The target was a protein from Selenomonadaceae with a ribosomal protein eL8/eL30/eS12/Gadd45 domain, and the sequence used may be just one domain of it. The site was a stretch of helix and the loop that follows it, and the binder was a nanobody. All structures and outcomes here are computational predictions, and none was measured in an experiment.

Target sequence: MSLEKLRSARRIAGVRQVQKAVMNGSAEMVFIASDADERVTHTLLAACAEKDVAVDRTATKDELGQRARLEVGAAAVAVLR

Starting nanobody: QVQLVESGGGLVQAGGSLRLSCGASGTNLIIELAGWYRQASGKQRELVASISLGLTTKYADSVKGRFTISRDNAKNTVYLQMNSLKPEDTAVYYCKAMILYRGILGPYWGQGTQVTVSS

This is the structural model for those sequences.
């Protein structure tokens, strides 16, 4: 996945919001922070499995927040179609 | 490249048992979520069973009490023990896994294995 797409693409942040986008088919790319708590992200991972959506696990919460231009870290971010 | 390879399908009489296996080829990979799906002729594909890295399992209502999913992390292998088989269990069974490899957690599908249950 291209890190460049997080800077310029339509995107959403937050585990619940990303999960909704995955389930309704609007998520093009999904990022889940490598240091996110598994309890927080487990249902999102299951949704990605159900919808055949690959997940980038290379970035930390701080890196995802920075690249998505957020004030704080993010456990999950999606790029929308 | 990571591949999933299924085995253990075949023809069995009603009431019999089969054990399906799904092995992930490759090194330095982690199966974070794995499951079995089935598709009968003319039907939509359905989830049969899933198992997480933390050993949380889920089953379709139609197989509860008859099927058991398990995993062997040392072999990167997931199993489906199918007991008390019924003709309605006849389908192609697909292994599916979310596998972490080189920082990407991606979906992988096996090729499918036929299970046929005769009356």
């Amino acid at each position: 996945m291209s890190l460049e797409k997080l800077r310029s693409a339509r995107r959403i942040a937050g585990v619940r919001q990303v999960q909704k986008a995955v389930m309704n088919g609007s998520a093009e790319m999904v990022f889940i922070a490598s240091d996110a708590d598994e309890r927080v992200t487990h249902t999102l991972l299951a949704a990605c499995a159900e919808k055949d959506v690959a997940v980038d696990r290379t970035a930390t919460k701080d890196e995802l927040g920075q690249r998505a231009r957020l004030e704080v870290g993010a456990a999950a971010v999606a790029v929308l179609r | 490249q990571v591949q999933l390879v299924e085995s253990g399908g075949g023809l069995v009489q009603a009431g019999g048992s089969l054990r399906l296996s799904c092995g992930a080829s490759g090194t330095n990979l982690i199966i974070e979520l794995a499951g079995w799906y089935r598709q009968a002729s003319g039907k939509q594909r359905e989830l049969v069973a899933s198992i997480s890295l933390g050993l949380t399992t889920k089953y379709a209502d139609s197989v509860k009490g008859r099927f058991t999913i398990s995993r062997d992390n040392a072999k990167n292998t997931v199993y489906l023990q199918m007991n008390s088989l019924k003709p309605e269990d006849t389908a192609v069974y697909y292994c599916k896994a979310m596998i972490l490899y080189r920082g990407i957690l991606g979906p992988y599908w096996g090729q499918g294995t036929q299970v046929t249950v005769s009356s």

Residues are numbered sequentially along each chain, rather than by an antibody scheme. On the target, the helical part of the site ran from H42 to E50 and the loop from D52 to T58. Each variant was made from, and compared with, the best design so far, called the template.

## Serine at 106

G106S, in CDR3, ranked far better and became the template. The contacts did not explain why, since glycine and serine both only grazed target A54. Serine may have steadied the binder's loop by limiting its flexibility.

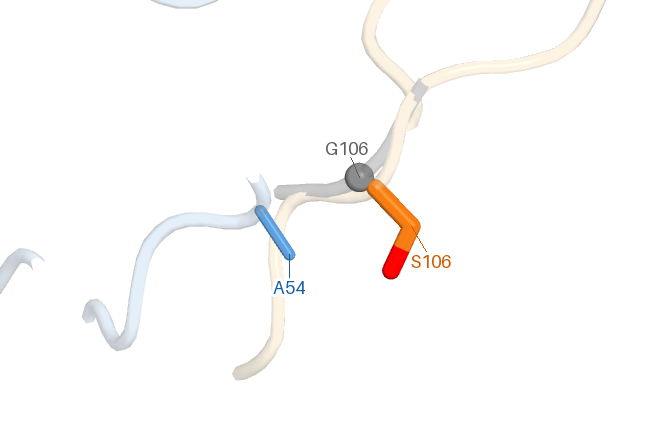
G106S near target A54, with the old side chain in gray, the new one in orange and target residues in blue. Each close-up shows one of several predicted models, with close polar atoms joined by dashes; some don't hold up in repeat predictions, and the text doesn't count them.

## Changes across CDR2 and CDR3

G54V+G103Q+L105V+P107G was strongly disfavored by the calculation. In the template, binder G103 and L105 made backbone hydrogen bonds with target R57 and V55, P107 lay against target D52 and A54, and G54 brushed target E38. The variant could not be placed reliably, and no single substitution could be blamed.

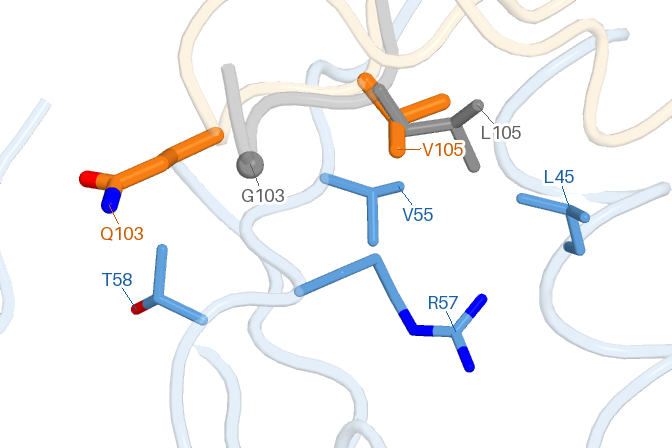
L105V and G103Q beside target L45, V55, R57 and T58.

## Valine at 107

With P107V, predicted binding was sharply reduced. The proline had rested on target D52 and A54, whereas the valine variant had no dependable binding mode. Proline's ring restrains the backbone, so its loss may have loosened CDR3, or the branched valine may have fitted poorly.

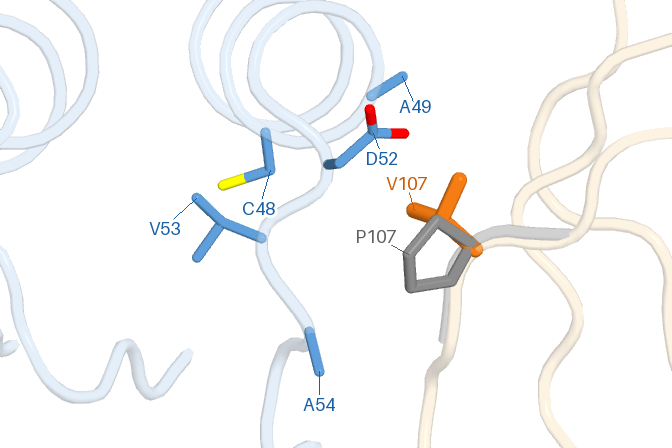
P107V laid onto the template's pose, near target D52, V53 and A54.

## Isoleucine at 105

L105I ranked worse. Isoleucine kept the backbone bond to target V55 and also touched target L45 and R57. Elsewhere, however, binder E32 and L100 lost hold of target R57, and binder S52 lost its hydrogen bond to target E38. Moving the side chain's branch closer to the backbone seemingly disturbed the wider fit.

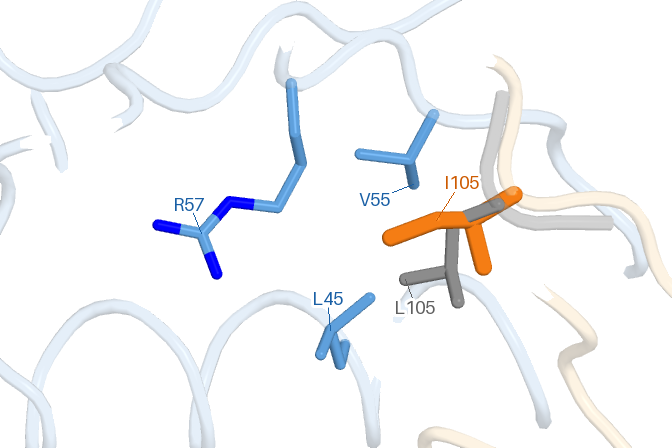
L105I with target L45, V55 and R57.

## Smaller side chains in CDR1 and CDR2

L33A+T56S was far inferior by the score, and its placement was uncertain. Binder L33 had covered target L45 and A46, while binder T56 leaned on target H42. Trimming both plausibly removed too much contact with the helix.

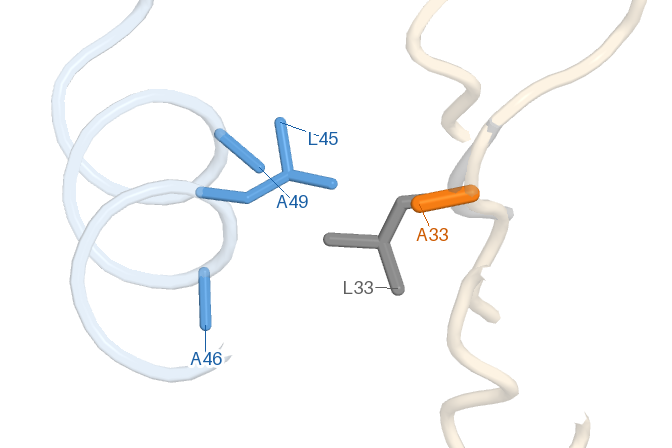
L33A laid onto the template's pose, facing target L45, A46 and A49.

## Lysine at 32, phenylalanine at 104

E32K+I104F was expected to hurt binding considerably. Binder E32 had formed a salt bridge with target R57; lysine paired with target E38 instead, but put a positive charge close to that arginine. F104 touched target T58 as well as D56, and binder G103 gained a backbone bond to T58, while binder S52 and T56 lost their contacts. Charge repulsion was a likely contributor, though it was not tested alone.

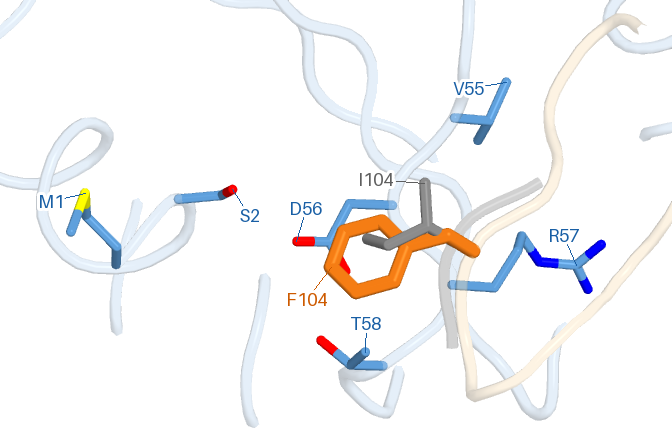
I104F alongside target D56, R57 and T58.

## Asparagine at 107

P107N ranked far worse. Proline's contacts with target D52 and A54 again gave way to an unreliable pose. A polar replacement thus fared like a hydrophobic one, suggesting that shape or backbone restraint mattered more than polarity in this template.

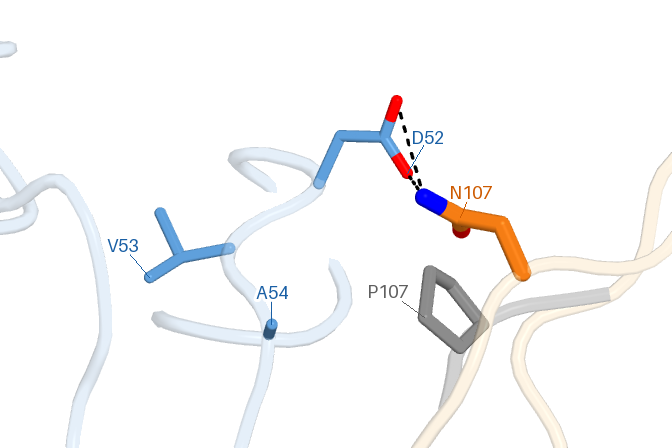
P107N next to target D52, V53 and A54.

## Charges at 33 and 100

L33K+L100D improved predicted binding and was carried forward. The pose shifted. Where leucine had touched target L45 and A46, K33 lay along target A49 and E50, hydrogen-bonded to their backbones and formed a salt bridge with target D52. Lysine suits such a spot because the end of a helix exposes carbonyl oxygens and attracts positive charge.

Binder D100 replaced leucine's packing against target R57 with a salt bridge, as binder E32 left that arginine for target L45. Binder K58 paired with target E50 and M98 met target D52, while binder S52 and T56 lost their contacts. The predicted gain belonged to the pair of substitutions and the rearrangement together.

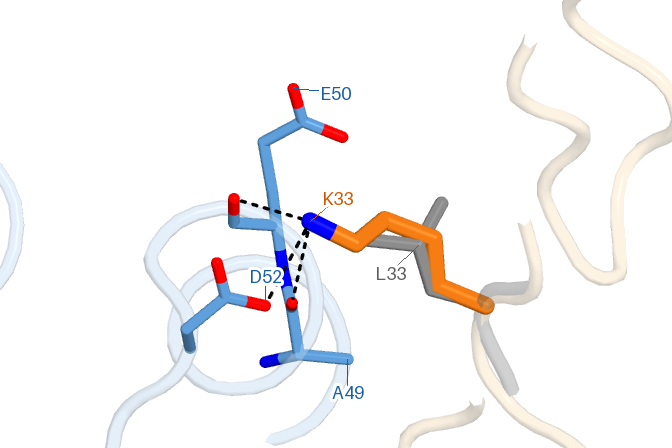
L33K with target A49, E50 and D52, the old binder laid onto the new pose.

## Leucine at 32, arginine at 98

The calculation heavily disfavored E32L+M98R and found no trustworthy pose. Binder E32 had rested against target L45 and A49, and M98 against target A49 and D52. Arginine might have crowded the binder's lysines already gathered at D52, but the leucine could also have been responsible.

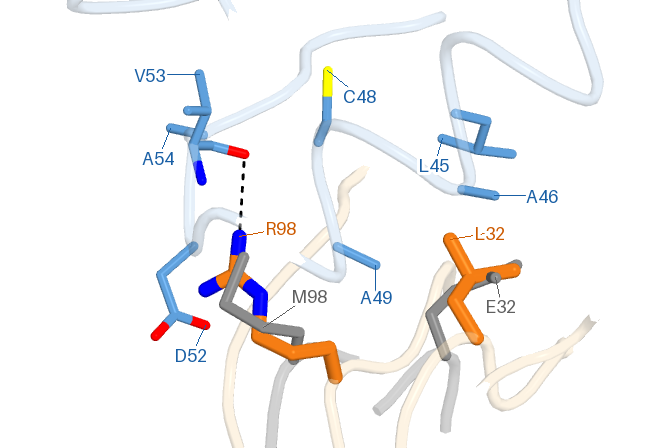
M98R and E32L near target L45, A49 and D52.

## Phenylalanine at 96, glutamine at 100

For K96F+D100Q, predicted binding fell steeply. Both substitutions removed a charge that had formed a salt bridge, binder K96 with target D52 and binder D100 with target R57. With neither available, the model could not settle on a complex.

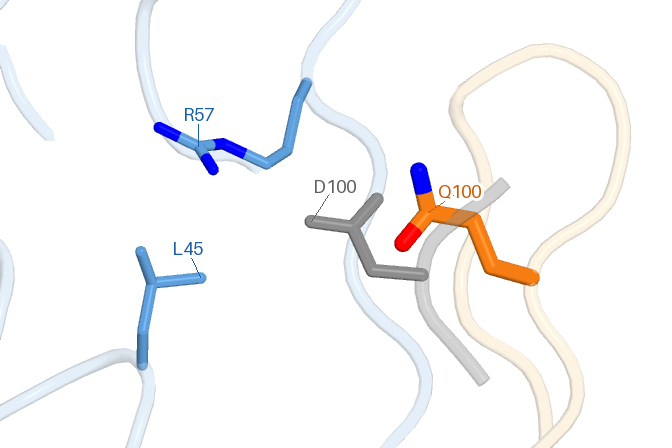
D100Q near target L45 and R57.

## Aspartate at 103, valine at 104

G103D+I104V left predicted binding essentially unchanged, so the template stayed. D103 kept the backbone bond to target R57 and added packing and a salt bridge there. V104 still touched target M1 but no longer D56, and binder E32 and K33 lost some contact with the helix. The gains and losses may have cancelled.

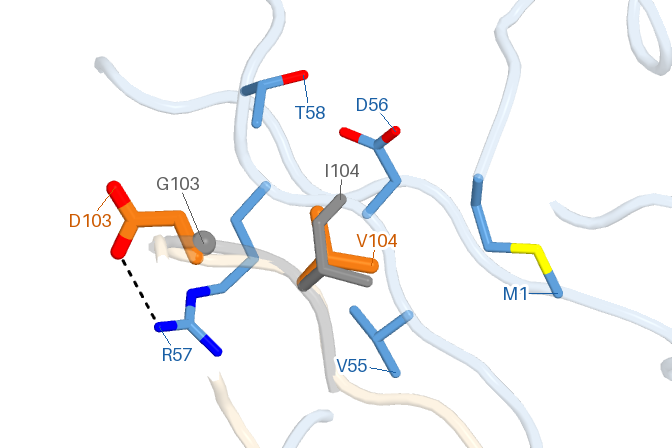
G103D and I104V with target M1, D56 and R57.

## Serine at 103, alanine at 107

G103S+P107A was superior by the score and became the template. Serine preserved the backbone bond to target R57 and added packing against it, although binder E32 slipped off target L45. Neither proline nor alanine at 107 touched the target consistently. The pose had shifted since the earlier substitutions there, which, along with alanine's small size, may explain why proline could now be replaced.

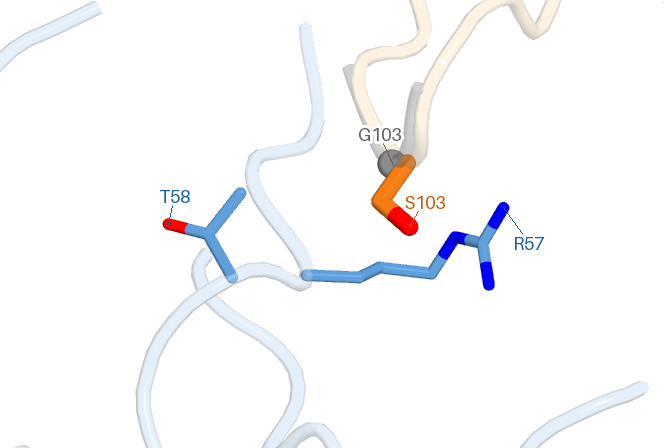
G103S beside target R57 and T58.

## Glutamine at 100, isoleucine at 105

D100Q+L105I reduced predicted binding. Glutamine offered target R57 a hydrogen bond in place of a salt bridge. Binder L105 had nestled among target L45, C48, A49 and V55; isoleucine kept the backbone bond to V55 but missed C48 and A49, and binder E32 also lost target A49. Either substitution could have contributed, though isoleucine had already fared worse on its own.

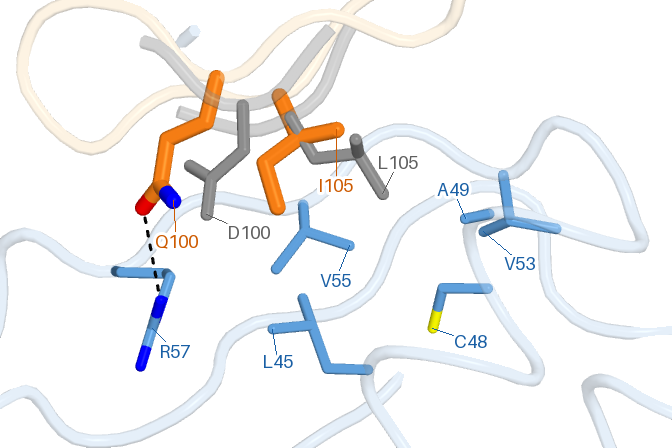
L105I and D100Q with target L45, C48, A49, V55 and R57.

## Isoleucine at 96

K96I, at the base of CDR3, ranked much worse and yielded no credible pose. The lysine had formed a salt bridge with target D52, which a hydrocarbon side chain cannot do. As a lone substitution, it suggested that this charge pair was an anchor, even with binder K33 also serving D52.

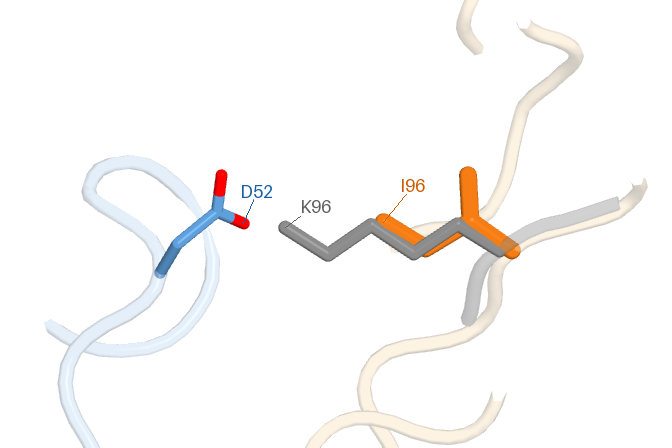
K96I laid onto the template's pose, opposite target D52.

## Tyrosine at 105

L105Y was expected to hurt substantially. Tyrosine retained the backbone bond to target V55 and touched target A49 and V53, but gave up leucine's contacts with L45 and C48. Binder I104 reached target T58, while binder E32 and K33 lost packing against the helix. The ring was probably too large for the space leucine had filled.

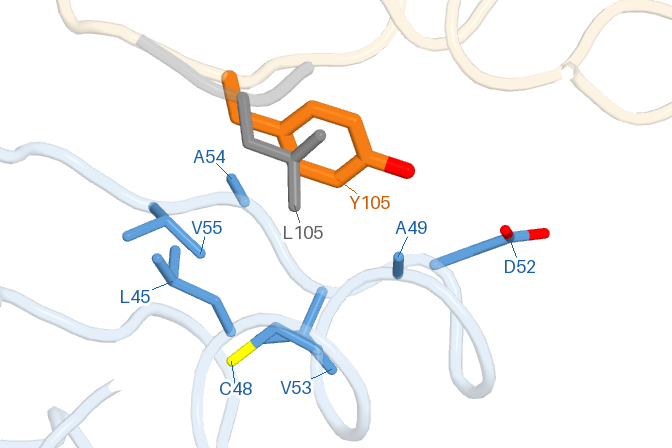
L105Y among target L45, C48, A49, V53 and V55.

## Changes across CDR1 and CDR3

E32Y+D100L+S103D+I104Q was favored by the calculation and adopted as the template. Glutamate at 32 had touched only target A49, whereas tyrosine spread over target H42, L45, A46 and A49 and hydrogen-bonded to H42. Its broad ring seemed well matched to a helix face with small alanines.

Position 100 returned to leucine and met target L45, while binder D103 took over the salt bridge to target R57. Binder Q104 dropped isoleucine's contact with target M1 but gained a hydrogen bond to target D56. Each change made chemical sense, though none could be credited individually.

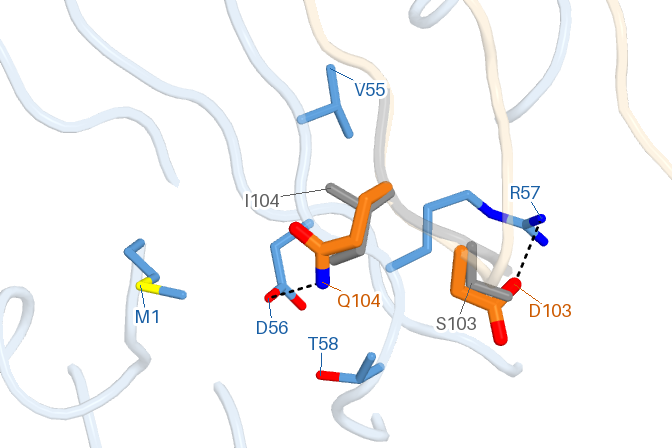
S103D and I104Q along target D56, R57 and T58.

## Isoleucine at 53, leucine at 103

L53I+D103L ranked about level with the template and was not kept. In CDR2, I53 made fuller contact with target H42, which leucine had only skimmed. Binder L103 lost the salt bridge to target R57 but kept the backbone bond and lay against both R57 and target T58. Extra packing may have made up for the missing charge.

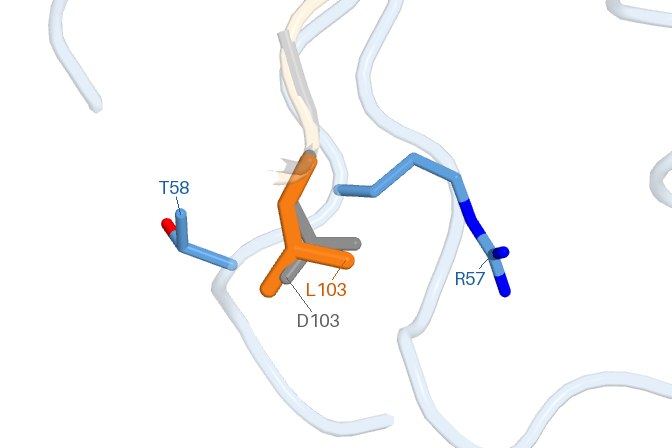
D103L beside target R57 and T58.

## Tyrosine at 100, proline at 105

L100Y+L105P was markedly inferior by the score, with no well-defined pose. Both leucines had touched target L45, and L105 had also contacted target C48, A49 and V55. Proline has no backbone NH to donate, so it may have broken the pairing with V55, although the bulkier tyrosine could have interfered too.

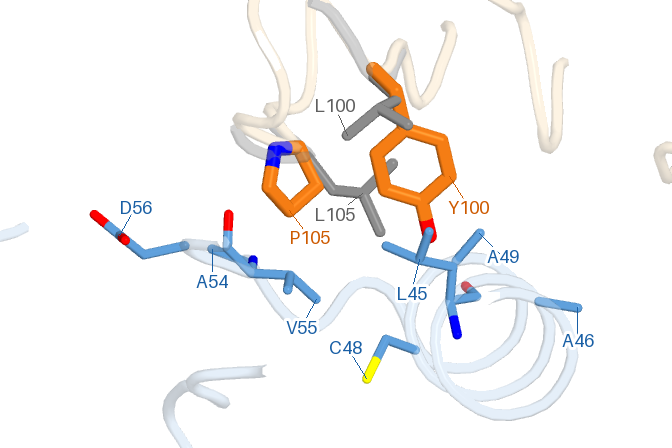
L105P and L100Y laid onto the template's pose, near target L45, C48, A49 and V55.

## Leucine at 33, phenylalanine at 105

K33L+L105F greatly reduced predicted binding, and the complex could not be modelled with confidence. Leucine at 33 could not reproduce lysine's hydrogen bonds to target A49 and E50 or its salt bridge with target D52. Phenylalanine, like tyrosine before it, may have been too bulky for the space between target L45 and V55.

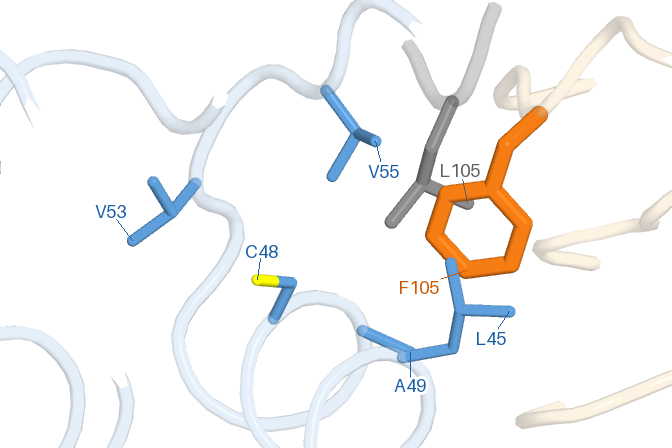
L105F among target L45, C48, A49, V53 and V55.

## What the target wants

The best design was the template formed by E32Y+D100L+S103D+I104Q. It ranked far better than the start, with a confidently predicted interface, and differed from it by E32Y+L33K+G103D+I104Q+G106S+P107A.

Final nanobody: QVQLVESGGGLVQAGGSLRLSCGASGTNLIIYKAGWYRQASGKQRELVASISLGLTTKYADSVKGRFTISRDNAKNTVYLQMNSLKPEDTAVYYCKAMILYRDQLSAYWGQGTQVTVSS

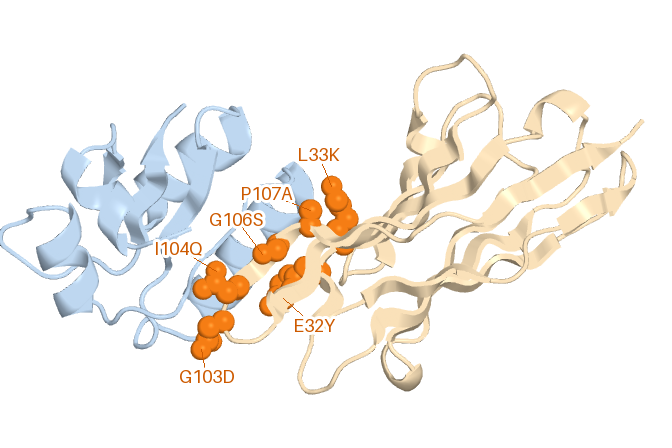
The final complex, with the target in pale blue, the binder in pale orange and side chains that differ from the start as orange spheres.

The predictions favored a hydrophobic center with matched charges on either side. Binder L105 filled the space among target L45, C48, A49 and V55, and every variant that replaced it ranked lower. Binder Y32, M98 and L100 covered the neighboring helix surface. At the acidic end of the site, the model preferred lysines: binder K33 and K96 for target D52, and binder K58 for target E50.

Along the target's loop, the favored designs kept backbone bonds from binder 105 to target V55 and from binder 103 to target R57. Aspartate at 103 complemented that arginine, though a variant with leucine there did about as well, and binder Q104 supplied a polar partner for target D56. Serine at binder 106 was strongly favored over glycine, for reasons the contacts did not reveal.

The calculations argued against a hydrophobic residue at binder 96, against rings or β-branched side chains at 105 and, less conclusively, against positive charge near target R57. At binder 107, they disfavored valine and asparagine in the earlier pose but tolerated alanine in the later one.